The starting design was a 117-residue nanobody directed at Immunity protein 50 from Hymenobacter. All structures and binding effects described here were inferred by computation, not observed in experiments.

Target sequence: MNNLPDFIAIYGDLHDALVEQVRTMYAPEGLTLQVTVQCMKQIDEGEWVFLDMTFEHVQEFRLPLDTRTQVIFELTAVVWGDKFVFDFLPRYIPPQGIDEHRESYFYLVCSAFDVRERSMTSI

Starting design: QVQLAESGGGLVQPGGSLRLSCSASGGSFSLSTMGWYRQAPGKQRELVASIYLGDRIITNYADSVKGRFTISRDNVEKRVYLEMNNLKPEDTAVYYCNARHRSTRYWGQGTQVTVSS

A model of the two together, with the target as the first chain:
Amino acid sequence: MNNLPDFIAIYGDLHDALVEQVRTMYAPEGLTLQVTVQCMKQIDEGEWVFLDMTFEHVQEFRLPLDTRTQVIFELTAVVWGDKFVFDFLPRYIPPQGIDEHRESYFYLVCSAFDVRERSMTSI
Amino acid sequence: QVQLAESGGGLVQPGGSLRLSCSASGGSFSLSTMGWYRQAPGKQRELVASIYLGDRIITNYADSVKGRFTISRDNVEKRVYLEMNNLKPEDTAVYYCNARHRSTRYWGQGTQVTVSS
């Protein structure tokens, strides 16, 4: 999945999502960030899933010192020109414009993203 | 419905300490993440500290308060605390307790903290 309205409709703002892993990958085609979370889907009963998010052509980002011990209270994800801003730990509520996202504690700006869901259900 | 009530604000001299308390009442559901935000006159409401209490404890702090403020939470009660030490004039603001369940955000009425000689 790579459509921001569809992402928001299914996953909302990732309230109480637990950050499991953040990877940075440097390649000739650009910087890629991968963020894996456990989250509850925005549906009546709330299904918990793993969400593997890949952010491509990352132009700027900030990570907290220990990303593996983070929880997302409220994600803000917006289109900014031909790019996307994902703000996982906003300083302001709500953040207004790119300058306020740049003051946030965990954010990125990318040209593309892909989201893949994995089930947590054991049989 | 969840209601949040803050207490512990007041007037304090620079270098002083205060302890804020927030209690959550109502609702039949868990509030895994609770936090403190503040708003000074003419400024936006900003994060001070947050705490997640689930299968592990995770805290976040604004850079401006790290090492001076400590967020904590009662294990059994829907109550969160903010210990504020070495207070500075720039900490002057209304402090709001915040909690959230799914898409619903809950705010307290706020408690004033004034740091002044």

Residues are numbered sequentially along each chain, not by an antibody scheme, and belong to the binder unless marked as the target's.

In CDR1, T33 hydrogen-bonded to target D16 and lay against target F73. In CDR2, Y52 and I58 covered target V71, and R56 formed a salt bridge with target E20. In CDR3, R100 paired with target D13 and E74, and R105 with target E74. The framework also took part, with R45 and L47 making backbone hydrogen bonds to target I93 and R91, respectively.

## Mutant 1: T33V/Y52K/R100I

T33 had bonded to target D16, Y52 had covered target L18 and V71, and R100 had bridged target D13 and E74. Predicted binding after these substitutions was greatly reduced. No reliable pose emerged, so the lost polar contacts were a plausible cause, but no single substitution could be blamed.

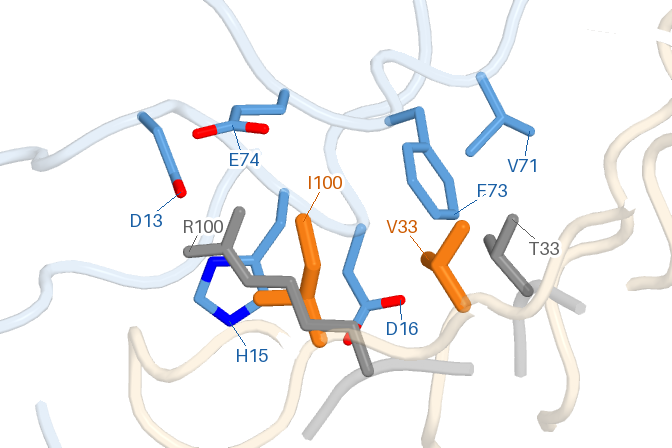
R100I and T33V near target D13, D16, F73 and E74, with old side chains gray, new ones orange and target residues blue. Throughout, dashed lines are the polar contacts of just the one model drawn; a bond that most other predictions lack is treated as absent in the text.

## Mutant 2: R56E/A99M/R100K

R56 and R100 had paired with target carboxylates, while A99 had no stable contact. Here the substitutions sharply lowered predicted binding. The pose was uncertain, although placing glutamate opposite target E20 could have turned attraction into repulsion.

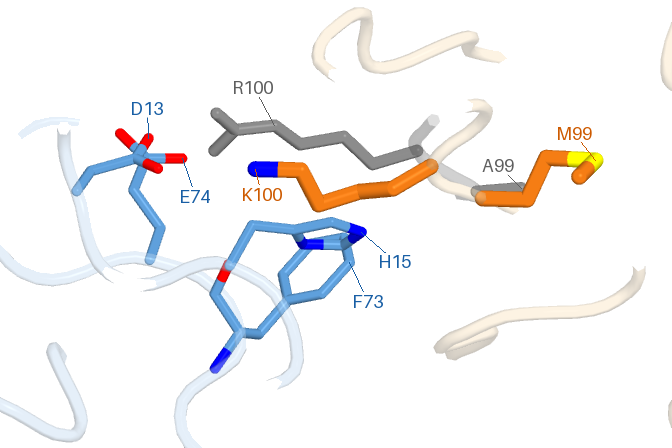
R100K and A99M, laid onto the earlier design's pose, near target D13, H15, F73 and E74.

## Mutant 3: S50D

S50, in CDR2, had made no consistent target contact. Judged against the starting design, S50D conferred much weaker predicted binding. No dependable pose was available to explain this; a new charge near target F73 may have been poorly accommodated in this background.

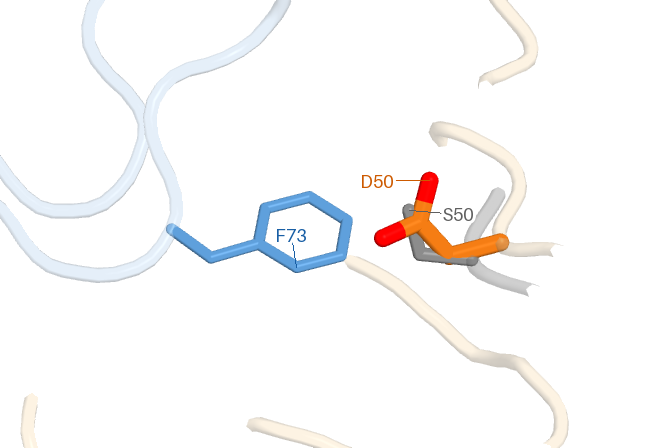
S50D beside target F73.

## Mutant 4: Y52F/R102E/R105S

Y52 had rested on target D16, L18 and V71, R102 had touched target M40, and R105 had paired with target E74. The prediction for this mutant was a large loss of binding. It found no clear pose, possibly because a less positive CDR3 was a poorer match for the acidic surface.

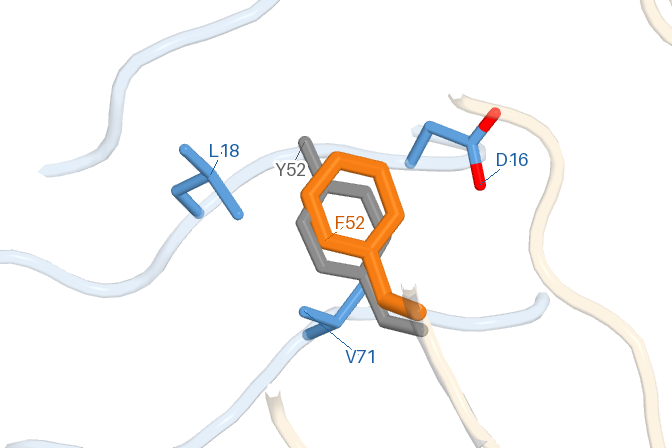
Y52F beside target D16, L18 and V71.

## Mutant 5: Y52K

This substitution alone replaced the ring lying on target D16, L18 and V71. Predicted binding trailed far behind that of the starting design. The pose was unresolved, but a flexible, charged lysine was probably a poor cover for the two hydrophobic residues.

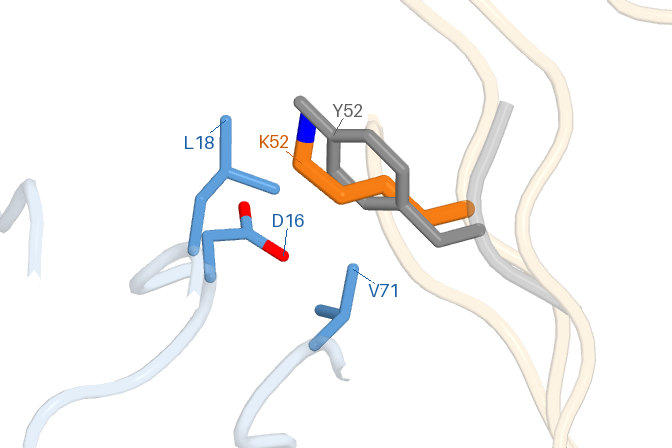
Y52K beside target D16, L18 and V71.

## Mutant 6: R100M

R100 had bridged target D13 and E74 and contacted target H15 and F73. With R100M installed, the nanobody was expected to be an inferior binder. Methionine kept only the packing against target H15, suggesting that the positive charge mattered as well as side-chain length.

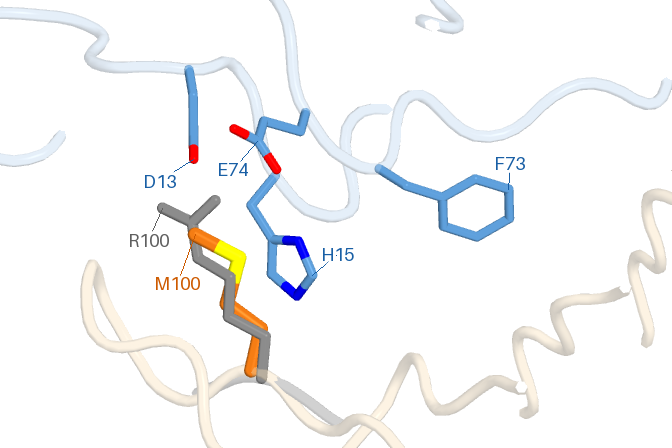
R100M among target D13, H15, F73 and E74.

## Mutant 7: S32G/N98S/S103R

S32 had grazed target D16, N98 had rested on target F73, and S103 had no regular partner. Predicted binding after these substitutions improved, and the mutant became the best design so far.

R103 hydrogen-bonded to the backbone of target A9, while G32 and S98 made only light contact. The backbones of T33 and R102 gained bonds to target D16 and H15, respectively, as R100 lost its bond to target H15. The added bonds may explain the gain, although no substitution was isolated.

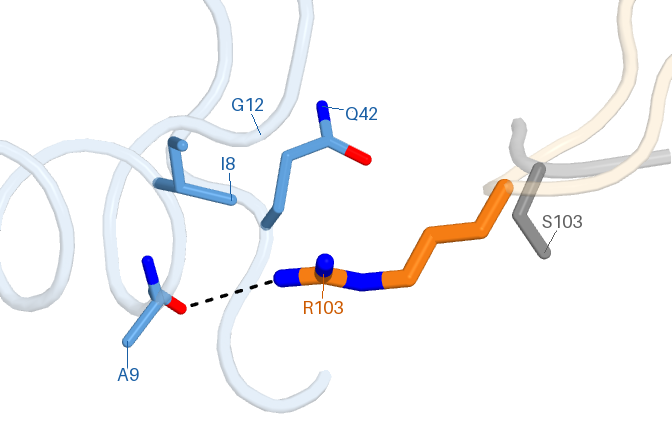
S103R near target I8, A9, G12 and Q42.

## Mutant 8: G32H/R102N/R103I

G32 had lain near target D16, while R102 and R103 had bonded to target H15 and A9. Here the substitutions lowered predicted binding substantially. Both hydrogen bonds disappeared and the new residues only skimmed the surface, which probably loosened the hold of CDR3.

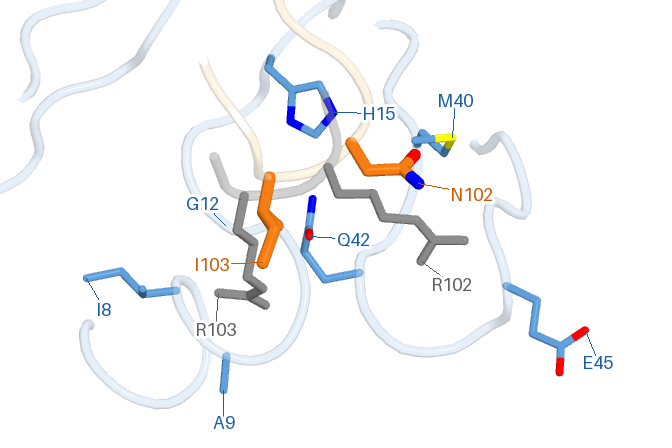
R102N and R103I near target A9, H15, M40 and Q42.

## Mutant 9: G32D

G32, in CDR1, had only brushed target D16. Judged against the best design so far, G32D conferred greatly diminished predicted binding. The new carboxylate sat close to that of target D16, making repulsion the likely cause, and R102 lost its backbone bond to target H15.

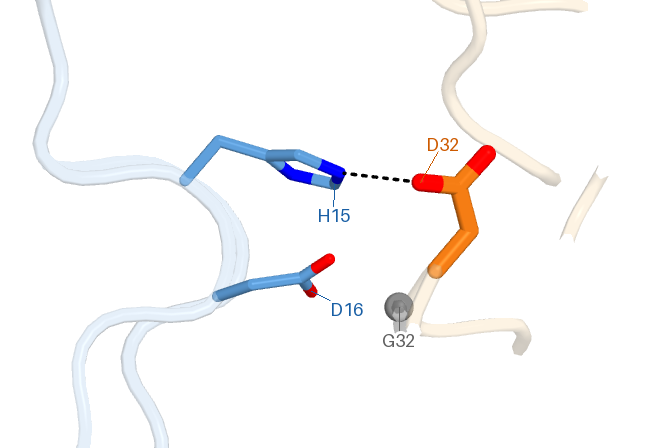
G32D beside target H15 and D16.

## Mutant 10: G35M/R102A/R103F

G35 had scarcely reached target F73, and the two arginines had bonded to target H15 and A9. The computed result was reduced binding. M35 packed against target F73 and F103 against target Q42, but A102 had no stable contact. The added packing apparently did not repay the lost hydrogen bonds and the lost framework contacts of N60 and D63.

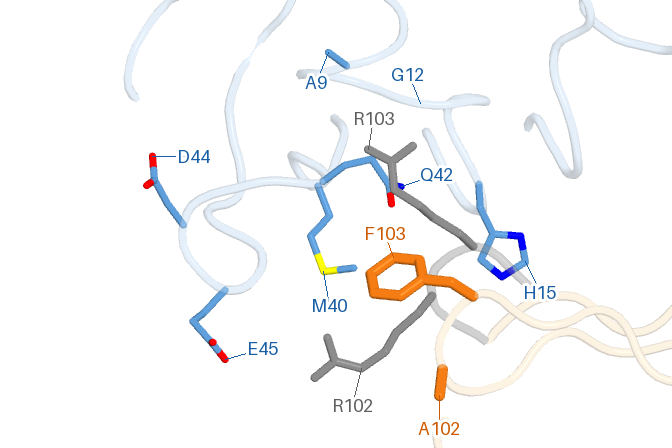
R103F and R102A near target A9, H15, M40 and Q42.

## Mutant 11: R102W

R102 had bonded to target H15 through its backbone. Predicted binding by the R102W mutant resembled that of the best design so far, and the substitution was not kept. Tryptophan preserved the bond and spread over target M40, Q42, E45 and G46, so the extra contact seemed to bring no net benefit.

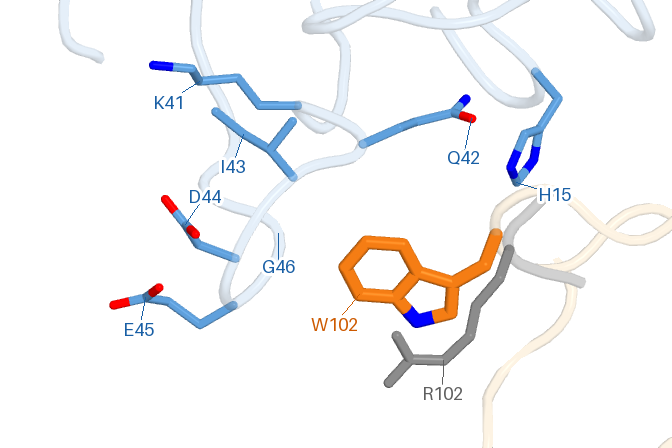
R102W near target H15, Q42, E45 and G46.

## Mutant 12: I58A

I58 had lain against target T69, Q70 and V71. With I58A installed, the nanobody was predicted to be a superior binder, and it became the best design so far.

Alanine retained only the contact with target V71, but neighboring T59 gained a backbone-to-backbone hydrogen bond with target T69. The smaller side chain probably let the two main chains approach. In the framework, E46 and A62 gained packing while Q44 lost contacts.

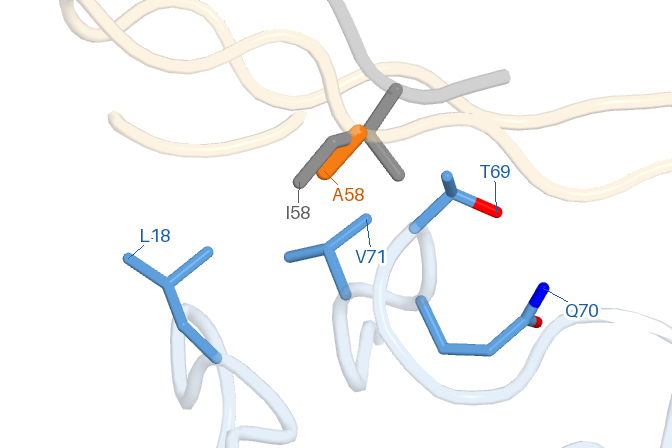
I58A near target L18, T69, Q70 and V71.

## Mutant 13: S50D/R100K/H101R

S50 now rested on target F73, R100 bridged target D13 and E74, and H101 grazed target H15. Predicted binding after these substitutions was essentially unchanged, and they were not carried forward. K100 kept both salt bridges, D50 stayed against target F73, and R101 had no lasting contact. The contrast with mutant 3 suggested that the cost of D50 depended on its surroundings.

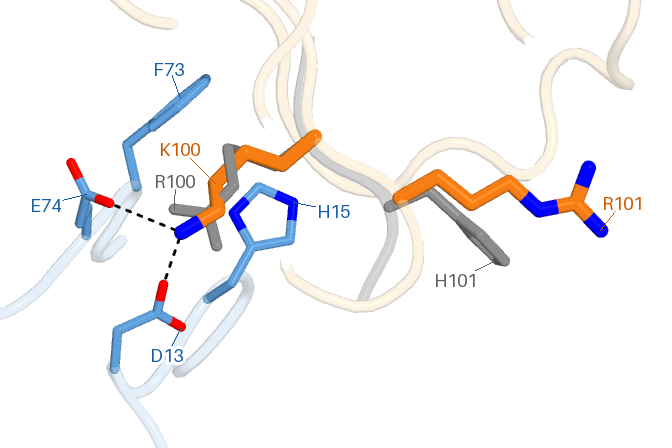
R100K and H101R near target D13, H15, F73 and E74.

## Mutant 14: R100K

R100, the partner of target D13 and E74, was replaced alone. Here R100K kept predicted binding steady and was not adopted. Lysine retained the salt bridge to target D13 and the packing against target H15 and F73, but not the bridge to target E74. Compared with methionine, it appeared to supply the charge this site needed.

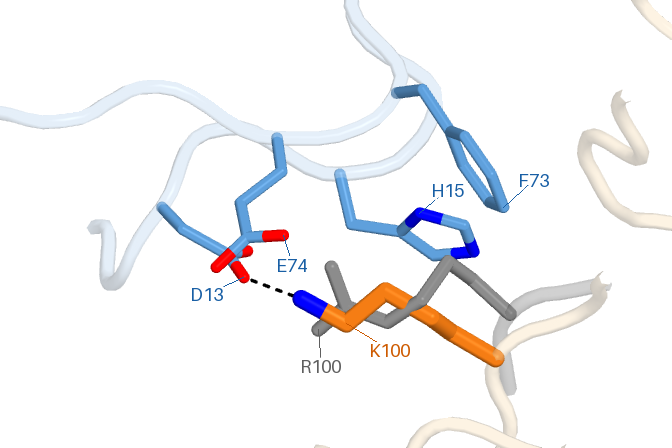
R100K among target D13, H15, F73 and E74.

## Mutant 15: A99E

A99, in CDR3, had made marginal contact with target F73. Relative to the best design so far, A99E conferred diminished predicted binding. The contacts were unchanged and did not explain the loss, although extra negative charge may have been unfavorable near an acidic surface.

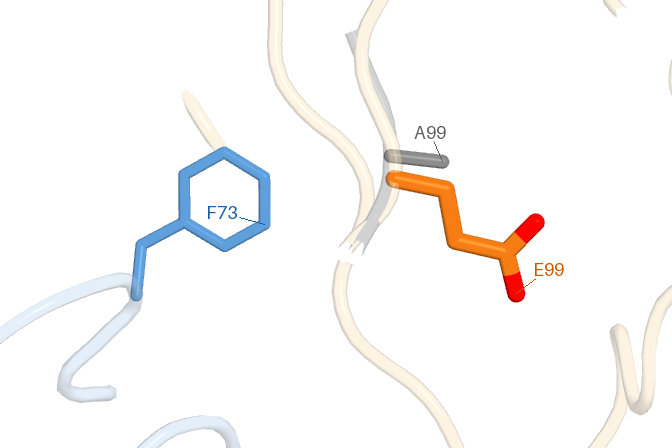
A99E beside target F73.

## Mutant 16: R56Y

R56 had paired with target E20, bonded to the backbone of target V19 and R68, and leaned on target L18. The prediction for R56Y was a steep drop in binding. Tyrosine kept only the contact with target L18, implying that the value of arginine lay in its charged, hydrogen-bonding tip.

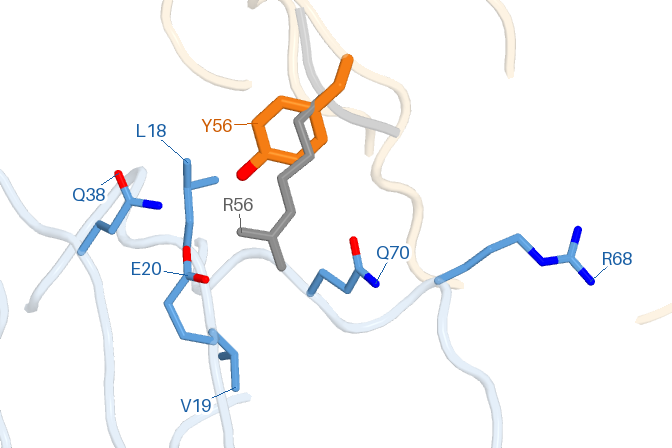
R56Y near target L18, V19, E20 and R68.

## Mutant 17: Y52L/R56I/I57V

Y52 had covered target L18 and V71, R56 had engaged target E20, and I57 had brushed target T69. Predicted binding fell far short of that of the best design so far. Hydrophobic contacts persisted, but I56 made none of arginine's polar bonds. That loss was a likely contributor, given mutant 16, though the other substitutions may have added to it.

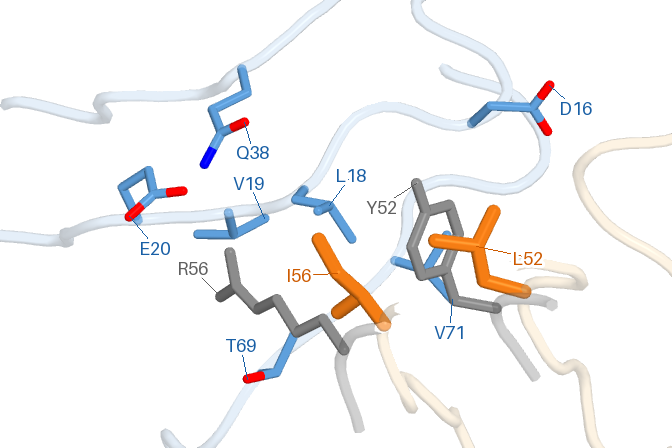
Y52L and R56I near target D16, L18, E20 and V71.

## Mutant 18: G32E/G35H/R56W

The glycines had lightly touched target D16 and F73, and R56 had paired with target E20. With these substitutions installed, the nanobody was expected to be a far inferior binder. No trustworthy pose was obtained, but the mutant combined two apparent liabilities: an acid at position 32 and the removal of R56.

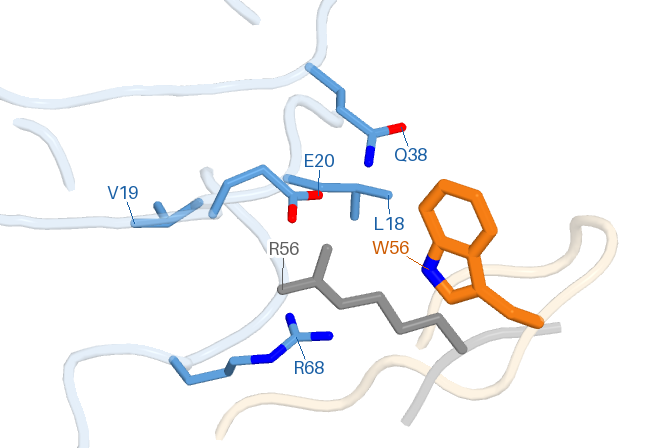
R56W near target L18, V19, E20 and R68.

## Mutant 19: S50D/Y52H/R100K

S50 had contacted target F73, Y52 had covered target L18 and V71, and R100 had bridged target D13 and E74. Predicted binding after these substitutions improved, and all three were kept.

H52 preserved the ring packing and added a hydrogen bond to target D16. K100 held both salt bridges, while D50 made only glancing contacts. Because S50D/R100K had brought no gain in mutant 13, histidine was the likeliest source of the improvement. That mutant also carried H101R, however, so the comparison did not isolate Y52H.

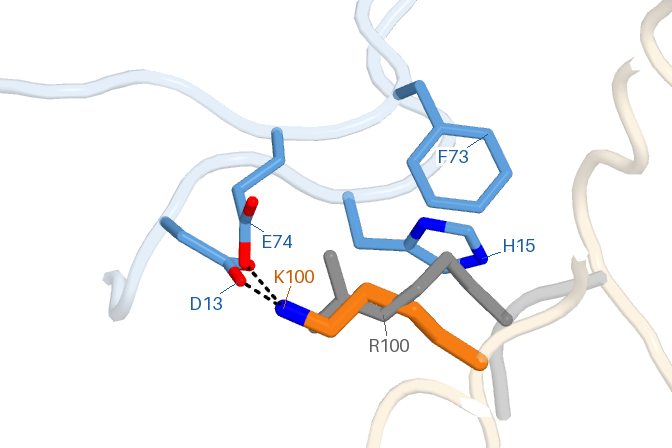
R100K beside target D13, H15, F73 and E74.

## The final design

Mutant 19 was the best design overall. It carried S32G/S50D/Y52H/I58A/N98S/R100K/S103R, had a confidently modelled interface, and was predicted to bind far better than the starting design.

Final sequence: QVQLAESGGGLVQPGGSLRLSCSASGGSFSLGTMGWYRQAPGKQRELVADIHLGDRIATNYADSVKGRFTISRDNVEKRVYLEMNNLKPEDTAVYYCSAKHRRTRYWGQGTQVTVSS

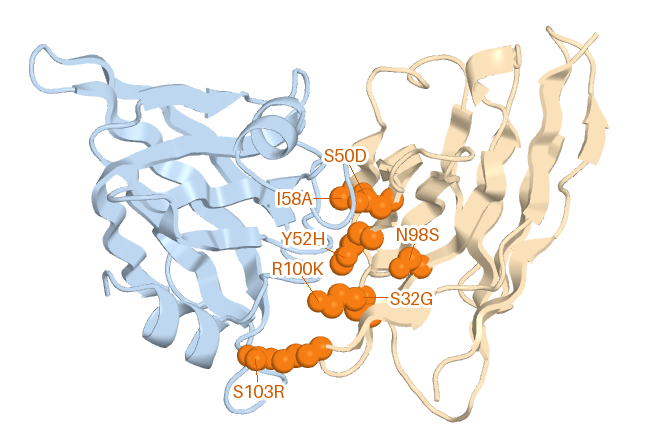
The final complex, with the target pale blue, the binder pale orange and side chains that differ from the start shown as orange spheres.

## What the target favored

The predictions favored positive side chains opposite the target's acids: arginine at binder position 56 for target E20, and arginine or lysine at 100 for target D13 and E74, with R105 alongside. At 52, the best design placed histidine, a ring that could cover target L18 and V71 while bonding to target D16. At 58, alanine was preferred to isoleucine, probably because it allowed backbone pairing with target T69.

The favored designs also carried glycine at 32 and an arginine at 103 that reached the backbone of a target helix, although these arrived together. They retained T33 against target D16 and F73, and framework residues 45 to 47 along target R91 to I93.

The predictions disfavored acids at 32 and 99, lysine at 52, and uncharged replacements at 56 or 100. Aspartate at 50 was tolerated only alongside other changes. Added hydrophobic bulk brought no predicted gain at 102 and did not appear to make up for lost salt bridges or hydrogen bonds elsewhere.